# Tuning an antibody Fv against NAD kinase

The starting design is an antibody Fv modelled against strands and loops of NAD kinase (nadK) from Syntrophomonas wolfei subsp. wolfei. All structures and binding effects here are computed, not measured, and may be mistaken.

Target: MKIILVNNRFKENTEKKAQEIAGQLSALNVEVIIDNGLDEPYAGTVDFIMVLGGDGTMLRAARRYGQRAIPVLGVNMGTVGFLSNIEINELAEYLPLILREEYSLEARMMLEVAVFQQQSLLTRVFCLNELLLRSNSPRMLSFALEISGQKLEPYRGDGLIVSTTTGSTAYSLSAGGPIADPQLDAFIVTPVASHIINKRPLVVSPEREISLHLLEEREAIIGIDGQIKMDFGAENRVLIKRAPHPLLMVNLKAKPFFTSIDRSLQRQ

Starting design: VH: QVQLVESGGGVVQPGRSLRLSCTASGFTFSNYGVHWVRQAPGKGLEWVAAISYEGSNKYYAESVKGRFTISRDNSKNILFLQMDSLRLEDTAVYYCAKDTLWFGRSPYGMDVWGQGTLVTFSS VL: DIQMTQSPSSVSASVGDRVTITCRASQGISSWLAWYQQKPGKAPKLLIYAASSLQSGVPSRFSGSGSGSDFTLTISSLQPEDFATYYCQQANSYPLTFGGGTKVEHK

Structure prediction before any mutation:
């Protein structure tokens, strides 16, 4: 059995704990690859991914491995989040179930984001939470949003968020979007500081294709999961679709989403 | 140089058929929606038909629906207008025009136009 | 079909004049309006799209405004090369429709 351990190198106790867990797994004849974010993603065949840390570490793991249909377990290391399933002090209790593959999987929709410069594909990335388009200057943006080729009235304001239902509790929530059940597949389109009074958040079928481009020259940024940033200008266009594969989240311990919402949001 | 060139216009008899062609060069034809627009002598512009960049969506003005067929061959960079059951009111210069947005399915504006090809009738 | 009404049908003007052309849609078209210039014997030239966005290479004396159903093209100081016919076009929905045109001619 081969496992990737994903941690955050810059949090000292997660690196130390990752080495301890790798040693425990090796004593059980489990091959362990440590991904601390500094090297390229491991390209070989693996059976399982274990994420040690909070939601930010899970977002990176999802971007690196989420399209590979590998089970991913979130292990909380003290910070309350939405994407962990078990606590670090419970890992020894659940490890036999992991090794016997005695767990369920919950599918979480991801975004496929294609950014173009003129007519050429510049990059394609996958994300778990959201794409953010925002102004990178004191001036507001004027931009076009299309949903499956249907133009809406032009947007004017600081930007726009296109999120998954998993991302509904992240940046989209702060911008006024709804909390969504992460078991639903949908896009949530949330304006950021819109000057157009009637622009409300939209919930959109995951079968739709979403595109964004500027209507006048401005300095803007595309943000992915709050962790990747790219310059965006009048020569660019972004296309957003549901990713081909969902993130397969491991469920070892019941974690009721609705009864935990207030506690999770209060601690953030 | 970005260019569109129409051909196939001429003098025809009413009720007959004619096929117009538009050849594109200097840009990636298959990335753009394209249109036919006509202008009768001394008259204004009239939009006739459009086809999406991949060729799957076709749209027609009511005045030509059922008589005209728009099509494209992206491997040869050619736009076509098949005009059947021609009437005297179809007398016009016919322009082809490129939509400005790459991979778009909505029109924004027609930024490149051909010089036009004239369709007229013998009496 | 969305009908586009342009006014006036013609304007007599001199070099240096401010020229204003209006266009009304029979129903709301948001800001999805384009303006074209056409000289005799030539194909139309795109000036403005999305009501107010200036096409590349078009002089800044041209400007567009409006939203919903009422739109305006303004030439702030008419130049000799601006004598032409101007058309508006709704780009909100198919079938696309043009206004009847406005001829700007030398006084």
């Amino acid at each position: 059995m081969k496992i990737i351990l994903v941690n955050n190198r810059f949090k000292e106790n997660t690196e130390k704990k990752a080495q301890e867990i790798a040693g425990q797994l090796s004593a059980l004849n489990v091959e362990v690859i440590i991904d601390n974010g500094l090297d390229e993603p491991y390209a070989g065949t693996v059976d399982f991914i274990m994420v040690l840390g909070g939601d930010g570490t899970m977002l990176r793991a999802a971007r690196r491995y989420g399209q590979r249909a590998i089970p991913v377990l979130g292990v909380n290391m003290g910070t309350v989040g939405f994407l962990s399933n078990i606590e670090i002090n419970e890992l020894a209790e659940y490890l036999p179930l992991i090794l016997r593959e005695e767990y369920s999987l919950e599918a979480r929709m991801m975004l496929e984001v294609a950014v173009f410069q003129q007519q050429s594909l510049l990059t394609r990335v996958f994300c778990l939470n959201e794409l953010l388009l925002r102004s990178n200057s004191p001036r507001m943006l004027s931009f076009a949003l299309e949903i499956s080729g249907q133009k809406l009235e032009p947007y004017r304001g600081d930007g726009l968020i296109v999120s998954t239902t998993t991302g509904s509790t992240a940046y989209s929530l702060s911008a006024g979007g709804p909390i969504a059940d992460p078991q639903l597949d949908a896009f949530i389109v949330t304006p950021v500081a819109s000057h157009i009074i009637n622009k409300r958040p939209l919930v959109v079928s995951p079968e739709r294709e979403i595109s964004l481009h500027l209507l006048e020259e401005r300095e803007a940024i595309i943000g992915i999961d709050g962790q990747i940033k790219m310059d965006f200008g009048a020569e660019n266009r972004v296309l957003i679709k549901r990713a081909p594969h969902p993130l397969l989240m491991v469920n070892l311990k019941a974690k009721p989403f609705f009864t935990s919402i207030d506690r999770s949001l209060q601690r953030q | 140089q970005v260019q569109l060139v129409e051909s196939g216009g001429g003098v025809v008899q009413p009720g007959r058929s004619l096929r117009l062609s538009c050849t594109a060069s200097g840009f990636t034809f298959s990335n753009y929606g394209v249109h036919w627009v006509r202008q009768a002598p001394g008259k204004g512009l009239e939009w006739v038909a459009a086809i999406s960049y991949e060729g799957s969506n076709k749209y027609y003005a009511e005045s030509v629906k059922g008589r005209f067929t728009i099509s494209r061959d992206n491997s040869k960079n050619i736009l076509f207008l098949q005009m059947d059951s021609l009437r005297l009111e179809d007398t016009a210069v016919y322009y082809c025009a490129k939509d400005t947005l790459w991979f778009g399915r909505s029109p924004y504006g027609m930024d490149v136009w051909g010089q036009g090809t004239l369709v007229t009738f013998s009496s | 079909d969305i009908q586009m009404t342009q006014s006036p049908s013609s304007v007599s003007a001199s070099v240096g004049d401010r020229v204003t052309i209006t266009c009304r849609a029979s129903q709301g078209i948001s800001s999805w309006l384009a303006w074209y210039q056409q000289k005799p014997g030539k194909a139309p030239k795109l000036l403005i799209y999305a009501a107010s966005s200036l096409q590349s290479g078009v002089p800044s004396r041209f400007s567009g405004s409006g939203s919903g159903s009422d739109f305006t093209l303004t030439i702030s100081s008419l130049q000799p090369e601006d004598f032409a016919t101007y058309y508006c076009q709704q780009a909100n929905s198919y079938p696309l429709t043009f206004g009847g045109g406005t001829k700007v001619e030398h006084k």

Numbering is sequential along each chain. Binder residues carry VH or VL, and all others belong to the target.

CDR-H3 supplies most of the interface. VH Trp102 and VH Phe103 lie against Phe116, Gln118, Gln119 and Arg237, while VH Tyr108 meets Glu146, Lys151 and His213. The VL loops cover Lys151, Glu153, Pro154 and Leu215. Each step mutates the parent sequence, the best design so far.

## 1. VH T100H

What does histidine do in place of VH Thr100, a CDR-H3 residue with no lasting target contact?

Predicted binding is far weaker, and the parent sequence stays. The mutant has no reliable placement, so contacts cannot explain the loss.

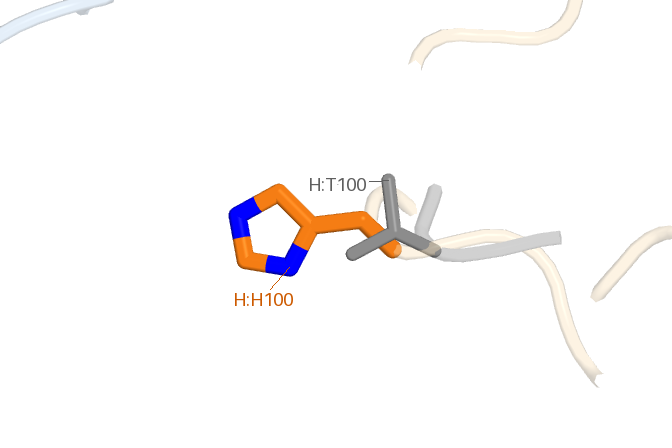
VH T100H has no target residue near enough to draw; close-ups show old side chains in gray, new ones in orange and target residues in blue. Each close-up shows one of several predicted models, with close polar atoms joined by dashes; the text counts only contacts that most of the models share.

## 2. VH G104W/S106W/Y108Q

VH Gly104 grazes Arg237, VH Ser106 touches Lys151 and hydrogen-bonds to the Gly149 backbone, and VH Tyr108 hydrogen-bonds to Glu146. How do two tryptophans and a glutamine compare?

They give much weaker predicted binding, with no dependable pose, and are dropped. Added bulk or the missing tyrosine ring could be responsible.

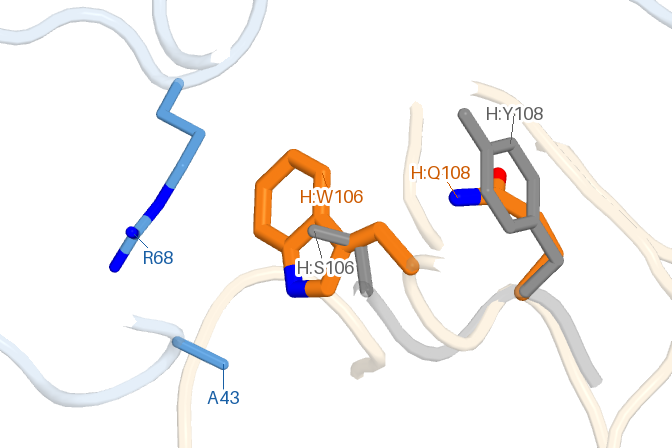
VH S106W/Y108Q is shown with target Ala43 and Arg68.

## 3. VH T100H/P107N and VL S52R

VH Pro107 hydrogen-bonds to Lys151 through its backbone, while VH Thr100 and VL Ser52 make no steady contact. What follows from replacing all three?

The parent sequence stands, as predicted binding falls sharply. No trustworthy pose emerges. VH T100H already does this alone, so the other mutations cannot be judged.

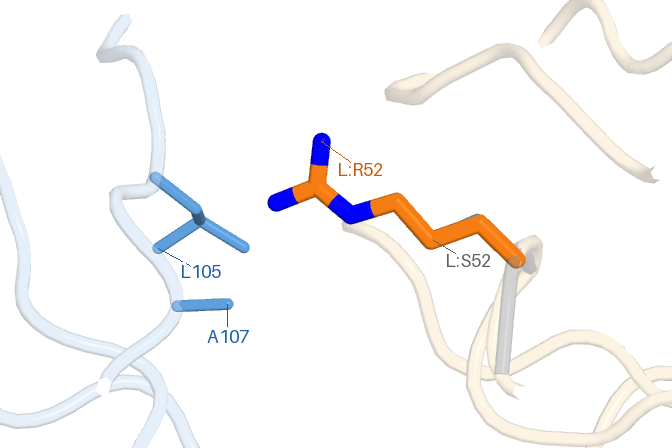
VL S52R appears with target Leu105 and Ala107.

## 4. VH T100H and VL S52R

What if only the two non-contacting residues change, leaving VH Pro107 in place?

Binding is again predicted to be far weaker, with an uncertain pose, and the pair is discarded. Keeping the proline does not rescue the histidine in this sequence.

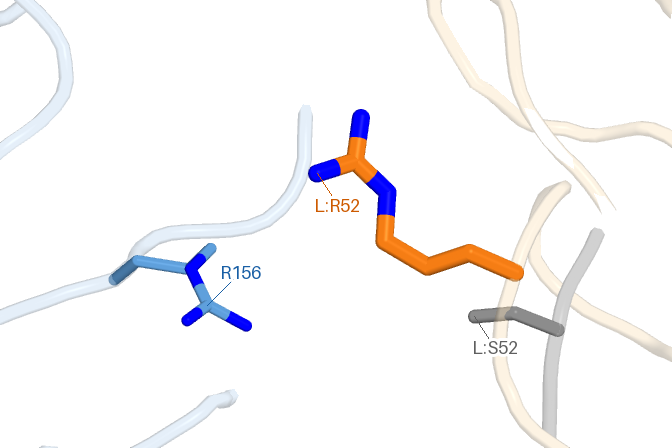
VL S52R is drawn with target Arg156.

## 5. VH Y32F/W102Y/G104S

VH Tyr32 in CDR-H1 hydrogen-bonds to Gln119, VH Trp102 rests on Gln118, Gln119 and Arg237, and VH Gly104 only brushes Arg237. What comes of changing both rings and adding a serine?

Predicted binding is slightly stronger, and this becomes the parent sequence. VH Phe32 leans on Gln119, which now hydrogen-bonds to VH Asn31. VH Tyr102 keeps the tryptophan's partners and adds Phe116. VH Ser104 hydrogen-bonds to Glu146, though VH Ser106 loses its bond to Gly149. A small hydroxyl plausibly suits that carboxylate, but no mutation can take the credit alone.

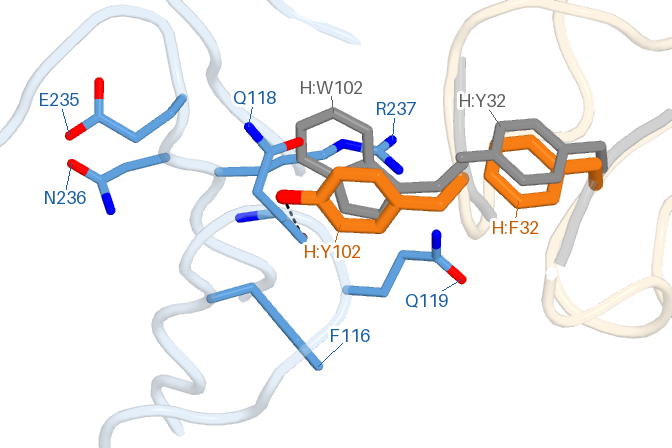
VH Y32F/W102Y is shown with target residues including Phe116, Gln118, Gln119 and Arg237.

## 6. VL W32Y

VL Trp32 in CDR-L1 lies across Lys151, Pro154 and Leu215. How does tyrosine fare there?

Predicted binding weakens greatly, so the tryptophan stays. The new pose is unreliable, but a single ring probably covers too little of the nonpolar surface these side chains offer.

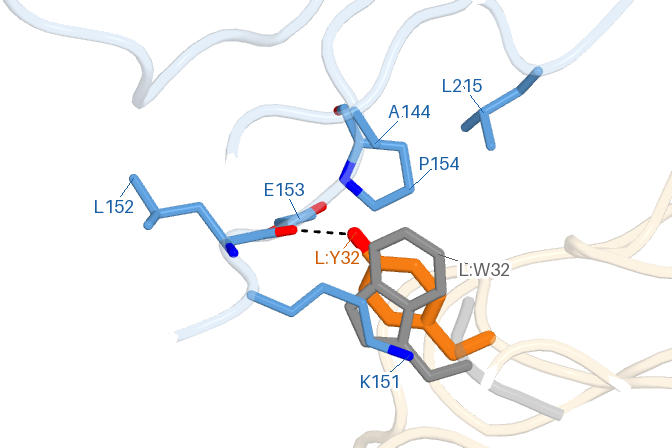
VL W32Y appears with target residues including Lys151, Pro154 and Leu215.

## 7. VH P107S and VL S53T

The VH Pro107 backbone bonds to Lys151, and VL Ser53 in CDR-L2 hydrogen-bonds to the Leu215 backbone. What do serine and threonine change?

The pair is set aside, with far weaker predicted binding and no settled pose. Both residues could in principle keep those bonds, so the cause is unclear.

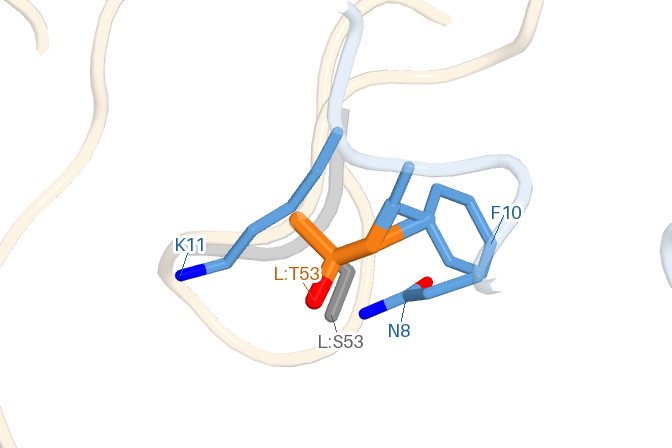
VL S53T is drawn with target Asn8, Phe10 and Lys11.

## 8. VH L101I

VH Leu101 rests against Arg237. What happens when its branch moves closer to the backbone?

Predicted binding is stronger, and isoleucine enters the parent sequence. It sits against His213, while VH Tyr102 gains a hydrogen bond to the Arg237 backbone, VH Tyr108 reaches Ala144 and VL Ala50 meets Leu215. These scattered gains suggest that the β-branched residue helps seat the whole loop.

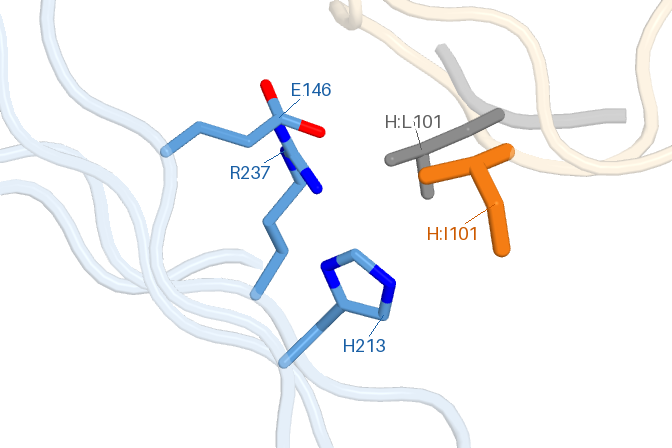
VH L101I is shown with target Glu146, His213 and Arg237.

## 9. VH F103M/Y108R and VL S31L/W32V/Y49W

VH Phe103 touches Phe116, and VH Tyr108 spans Ala144, Glu146, Lys151 and His213. VL Ser31 and VL Trp32 share Pro154, while framework VL Tyr49 skims Leu215. What does replacing all five do?

It leaves predicted binding much weaker and the placement unresolved, so none is kept. Removing three aromatic side chains from the interface is a likely cause, though their effects cannot be separated.

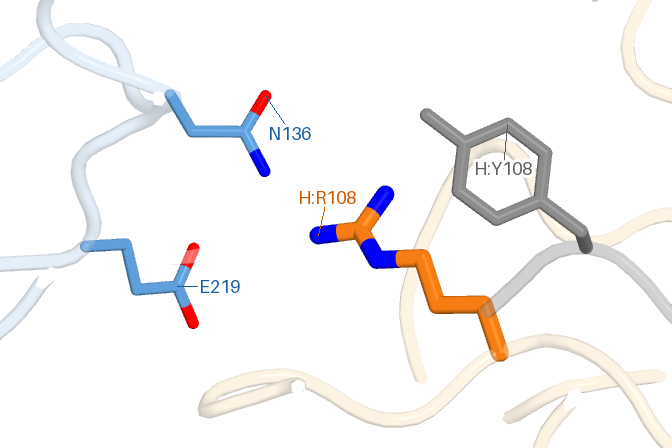
VH Y108R appears with target Asn136 and Glu219.

## 10. VH V34M/T100H/P107S and VL S52R/S53T

VH Val34 and VH Thr100 have no steady partner, VL Ser52 grazes Arg156, and VH Pro107 and VL Ser53 bond to Lys151 and Leu215 respectively. How do these mutations behave together?

Stronger predicted binding makes this the parent sequence. VH Ser107 and VL Thr53 preserve the old hydrogen bonds, VH Met34 and VH His100 make no lasting contact, and VL Arg52 sits near the like-charged Arg156.

These contacts do not explain the gain. Four of the mutations appeared in much poorer designs, so context seems to matter. VH Met34, the mutations adopted earlier or the combination itself may alter how the loops settle.

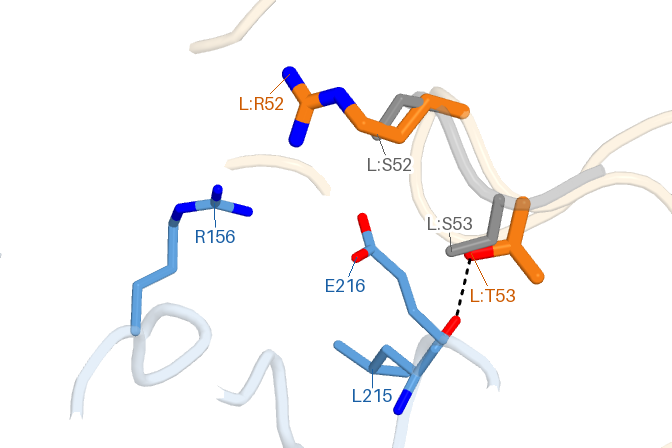
VL S52R/S53T is drawn with target Arg156, Leu215 and Glu216.

## 11. VH R105S and VL S30R

VH Arg105 forms a salt bridge with Glu209, while VL Ser30 lightly touches Glu153 and Pro154. What if they swap side chains?

Predicted binding is weaker, and the parent sequence is retained. VL Arg30 lies against Glu153 and hydrogen-bonds to the Lys151 backbone, but VH Ser105 merely brushes Gly149. The lost salt bridge may outweigh the gains, although contacts also shift elsewhere, with VH Tyr102 leaving Phe116.

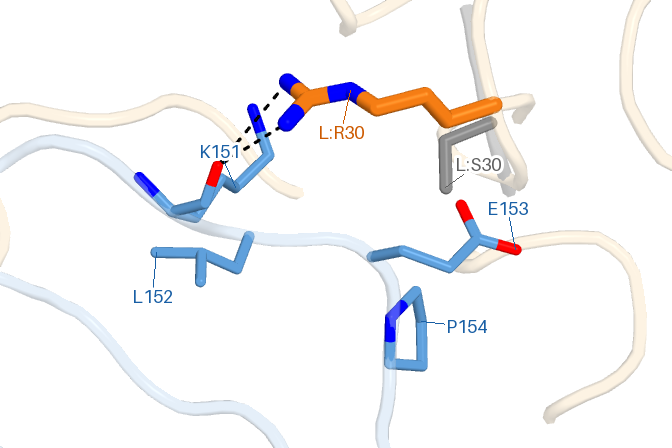
VL S30R is shown with target Lys151, Leu152, Glu153 and Pro154.

## 12. VH S30Y/I101L/Y102W

VH Ser30 has no steady contact, VH Ile101 touches His213 and Arg237, and VH Tyr102 hydrogen-bonds to the Glu235 and Arg237 backbones. What results from a CDR-H1 tyrosine plus two reversions?

Predicted binding drops steeply, and the set is rejected. VH Tyr30 finds no partner, and VH Leu101 keeps the isoleucine's. VH Trp102 trades the tyrosine's side-chain hydrogen bonds for one to the Gln118 backbone, a possible source of the loss.

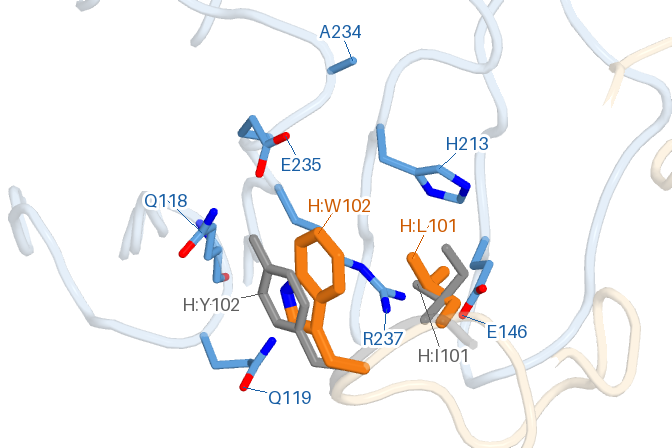
VH I101L/Y102W appears with target residues including Gln118, His213, Glu235 and Arg237.

## 13. VH G55A/Y102W

VH Gly55 in CDR-H2 makes no steady contact. What if it becomes alanine while tryptophan replaces VH Tyr102 beside Glu235 and Arg237?

Even with VH Ile101 in place, predicted binding is far weaker, and neither mutation is adopted. VH Ala55 stays off the target, and VH Trp102 again lacks the tyrosine's hydroxyl bonds and Phe116 contact. New hydrogen bonds from VL Ser30 and VL Ser31 to Glu153 apparently do not compensate.

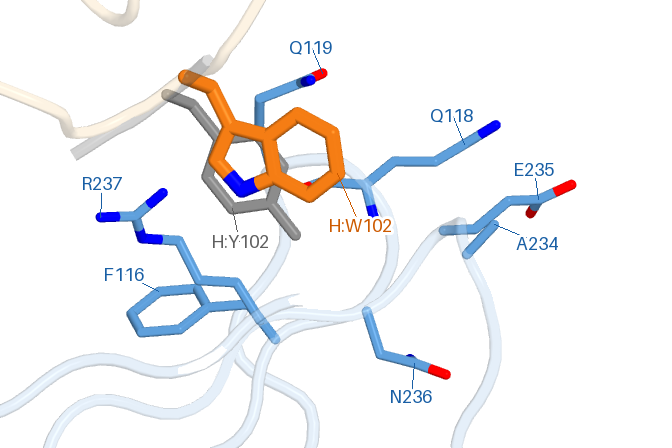
VH Y102W is drawn with target residues including Phe116, Gln118, Glu235 and Arg237.

## 14. VH S56R/I101L/Y102W

VH Ser56 also lacks a steady partner. How does arginine there combine with reverting VH Ile101 and VH Tyr102, which both touch Arg237?

The parent sequence holds, since predicted binding is much weaker. VH Arg56 makes no stable contact, the VH Trp102 ring rests only on Gln118 and Gln119, and VH Phe103 loses its backbone bond to Arg237. VH Y102W is common to steps 12 to 14, making it the likeliest cause, though it is never tested alone.

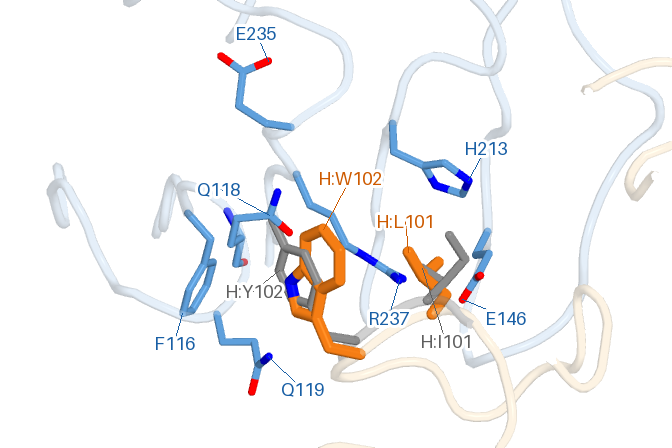
VH I101L/Y102W is shown with target residues including Gln118, Gln119, His213 and Arg237.

## What does this target want from a binder?

The best design comes from step 10 and carries VH Y32F/V34M/T100H/L101I/W102Y/G104S/P107S and VL S52R/S53T. Its predicted binding is far stronger than the starting design's, and its interface is modelled with moderate confidence.

Final design: VH: QVQLVESGGGVVQPGRSLRLSCTASGFTFSNFGMHWVRQAPGKGLEWVAAISYEGSNKYYAESVKGRFTISRDNSKNILFLQMDSLRLEDTAVYYCAKDHIYFSRSSYGMDVWGQGTLVTFSS VL: DIQMTQSPSSVSASVGDRVTITCRASQGISSWLAWYQQKPGKAPKLLIYAARTLQSGVPSRFSGSGSGSDFTLTISSLQPEDFATYYCQQANSYPLTFGGGTKVEHK

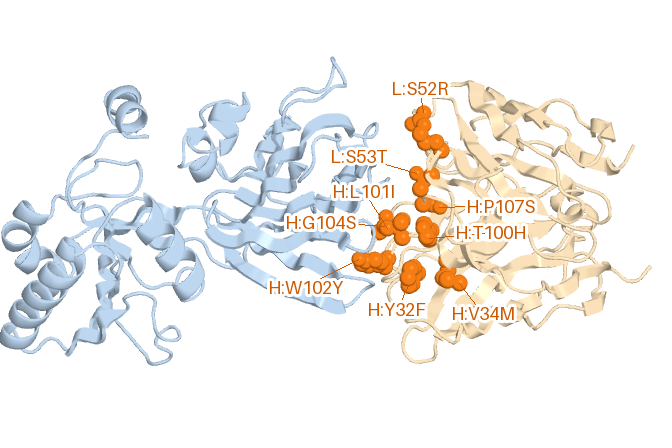
The final complex shows the target in pale blue and the binder in pale orange, with mutated side chains as orange spheres.

The predictions favor a CDR-H3 that combines close packing with hydroxyl hydrogen bonds. VH Ile101 fits against His213 and Arg237, VH Tyr102 reaches the Glu235 and Arg237 backbones, and VH Phe103 covers Phe116 and Leu239. VH Ser104 and VH Tyr108 bond to Glu146, while VH Arg105 pairs with Glu209. Lys151 is held by the backbones of VH Ser107 and VL Ala91, and the broad ring of VL Trp32 spans it and Pro154.

They argue against shrinking VL Trp32 and, on the evidence of combined mutations, against tryptophan at VH 102, bulk at VH 104 and 106, and losing the salt bridge or the aromatics at VH 103 and 108. VH T100H/P107S and VL S52R/S53T are favored only as a group in the final sequence context, and should not be assumed to help individually.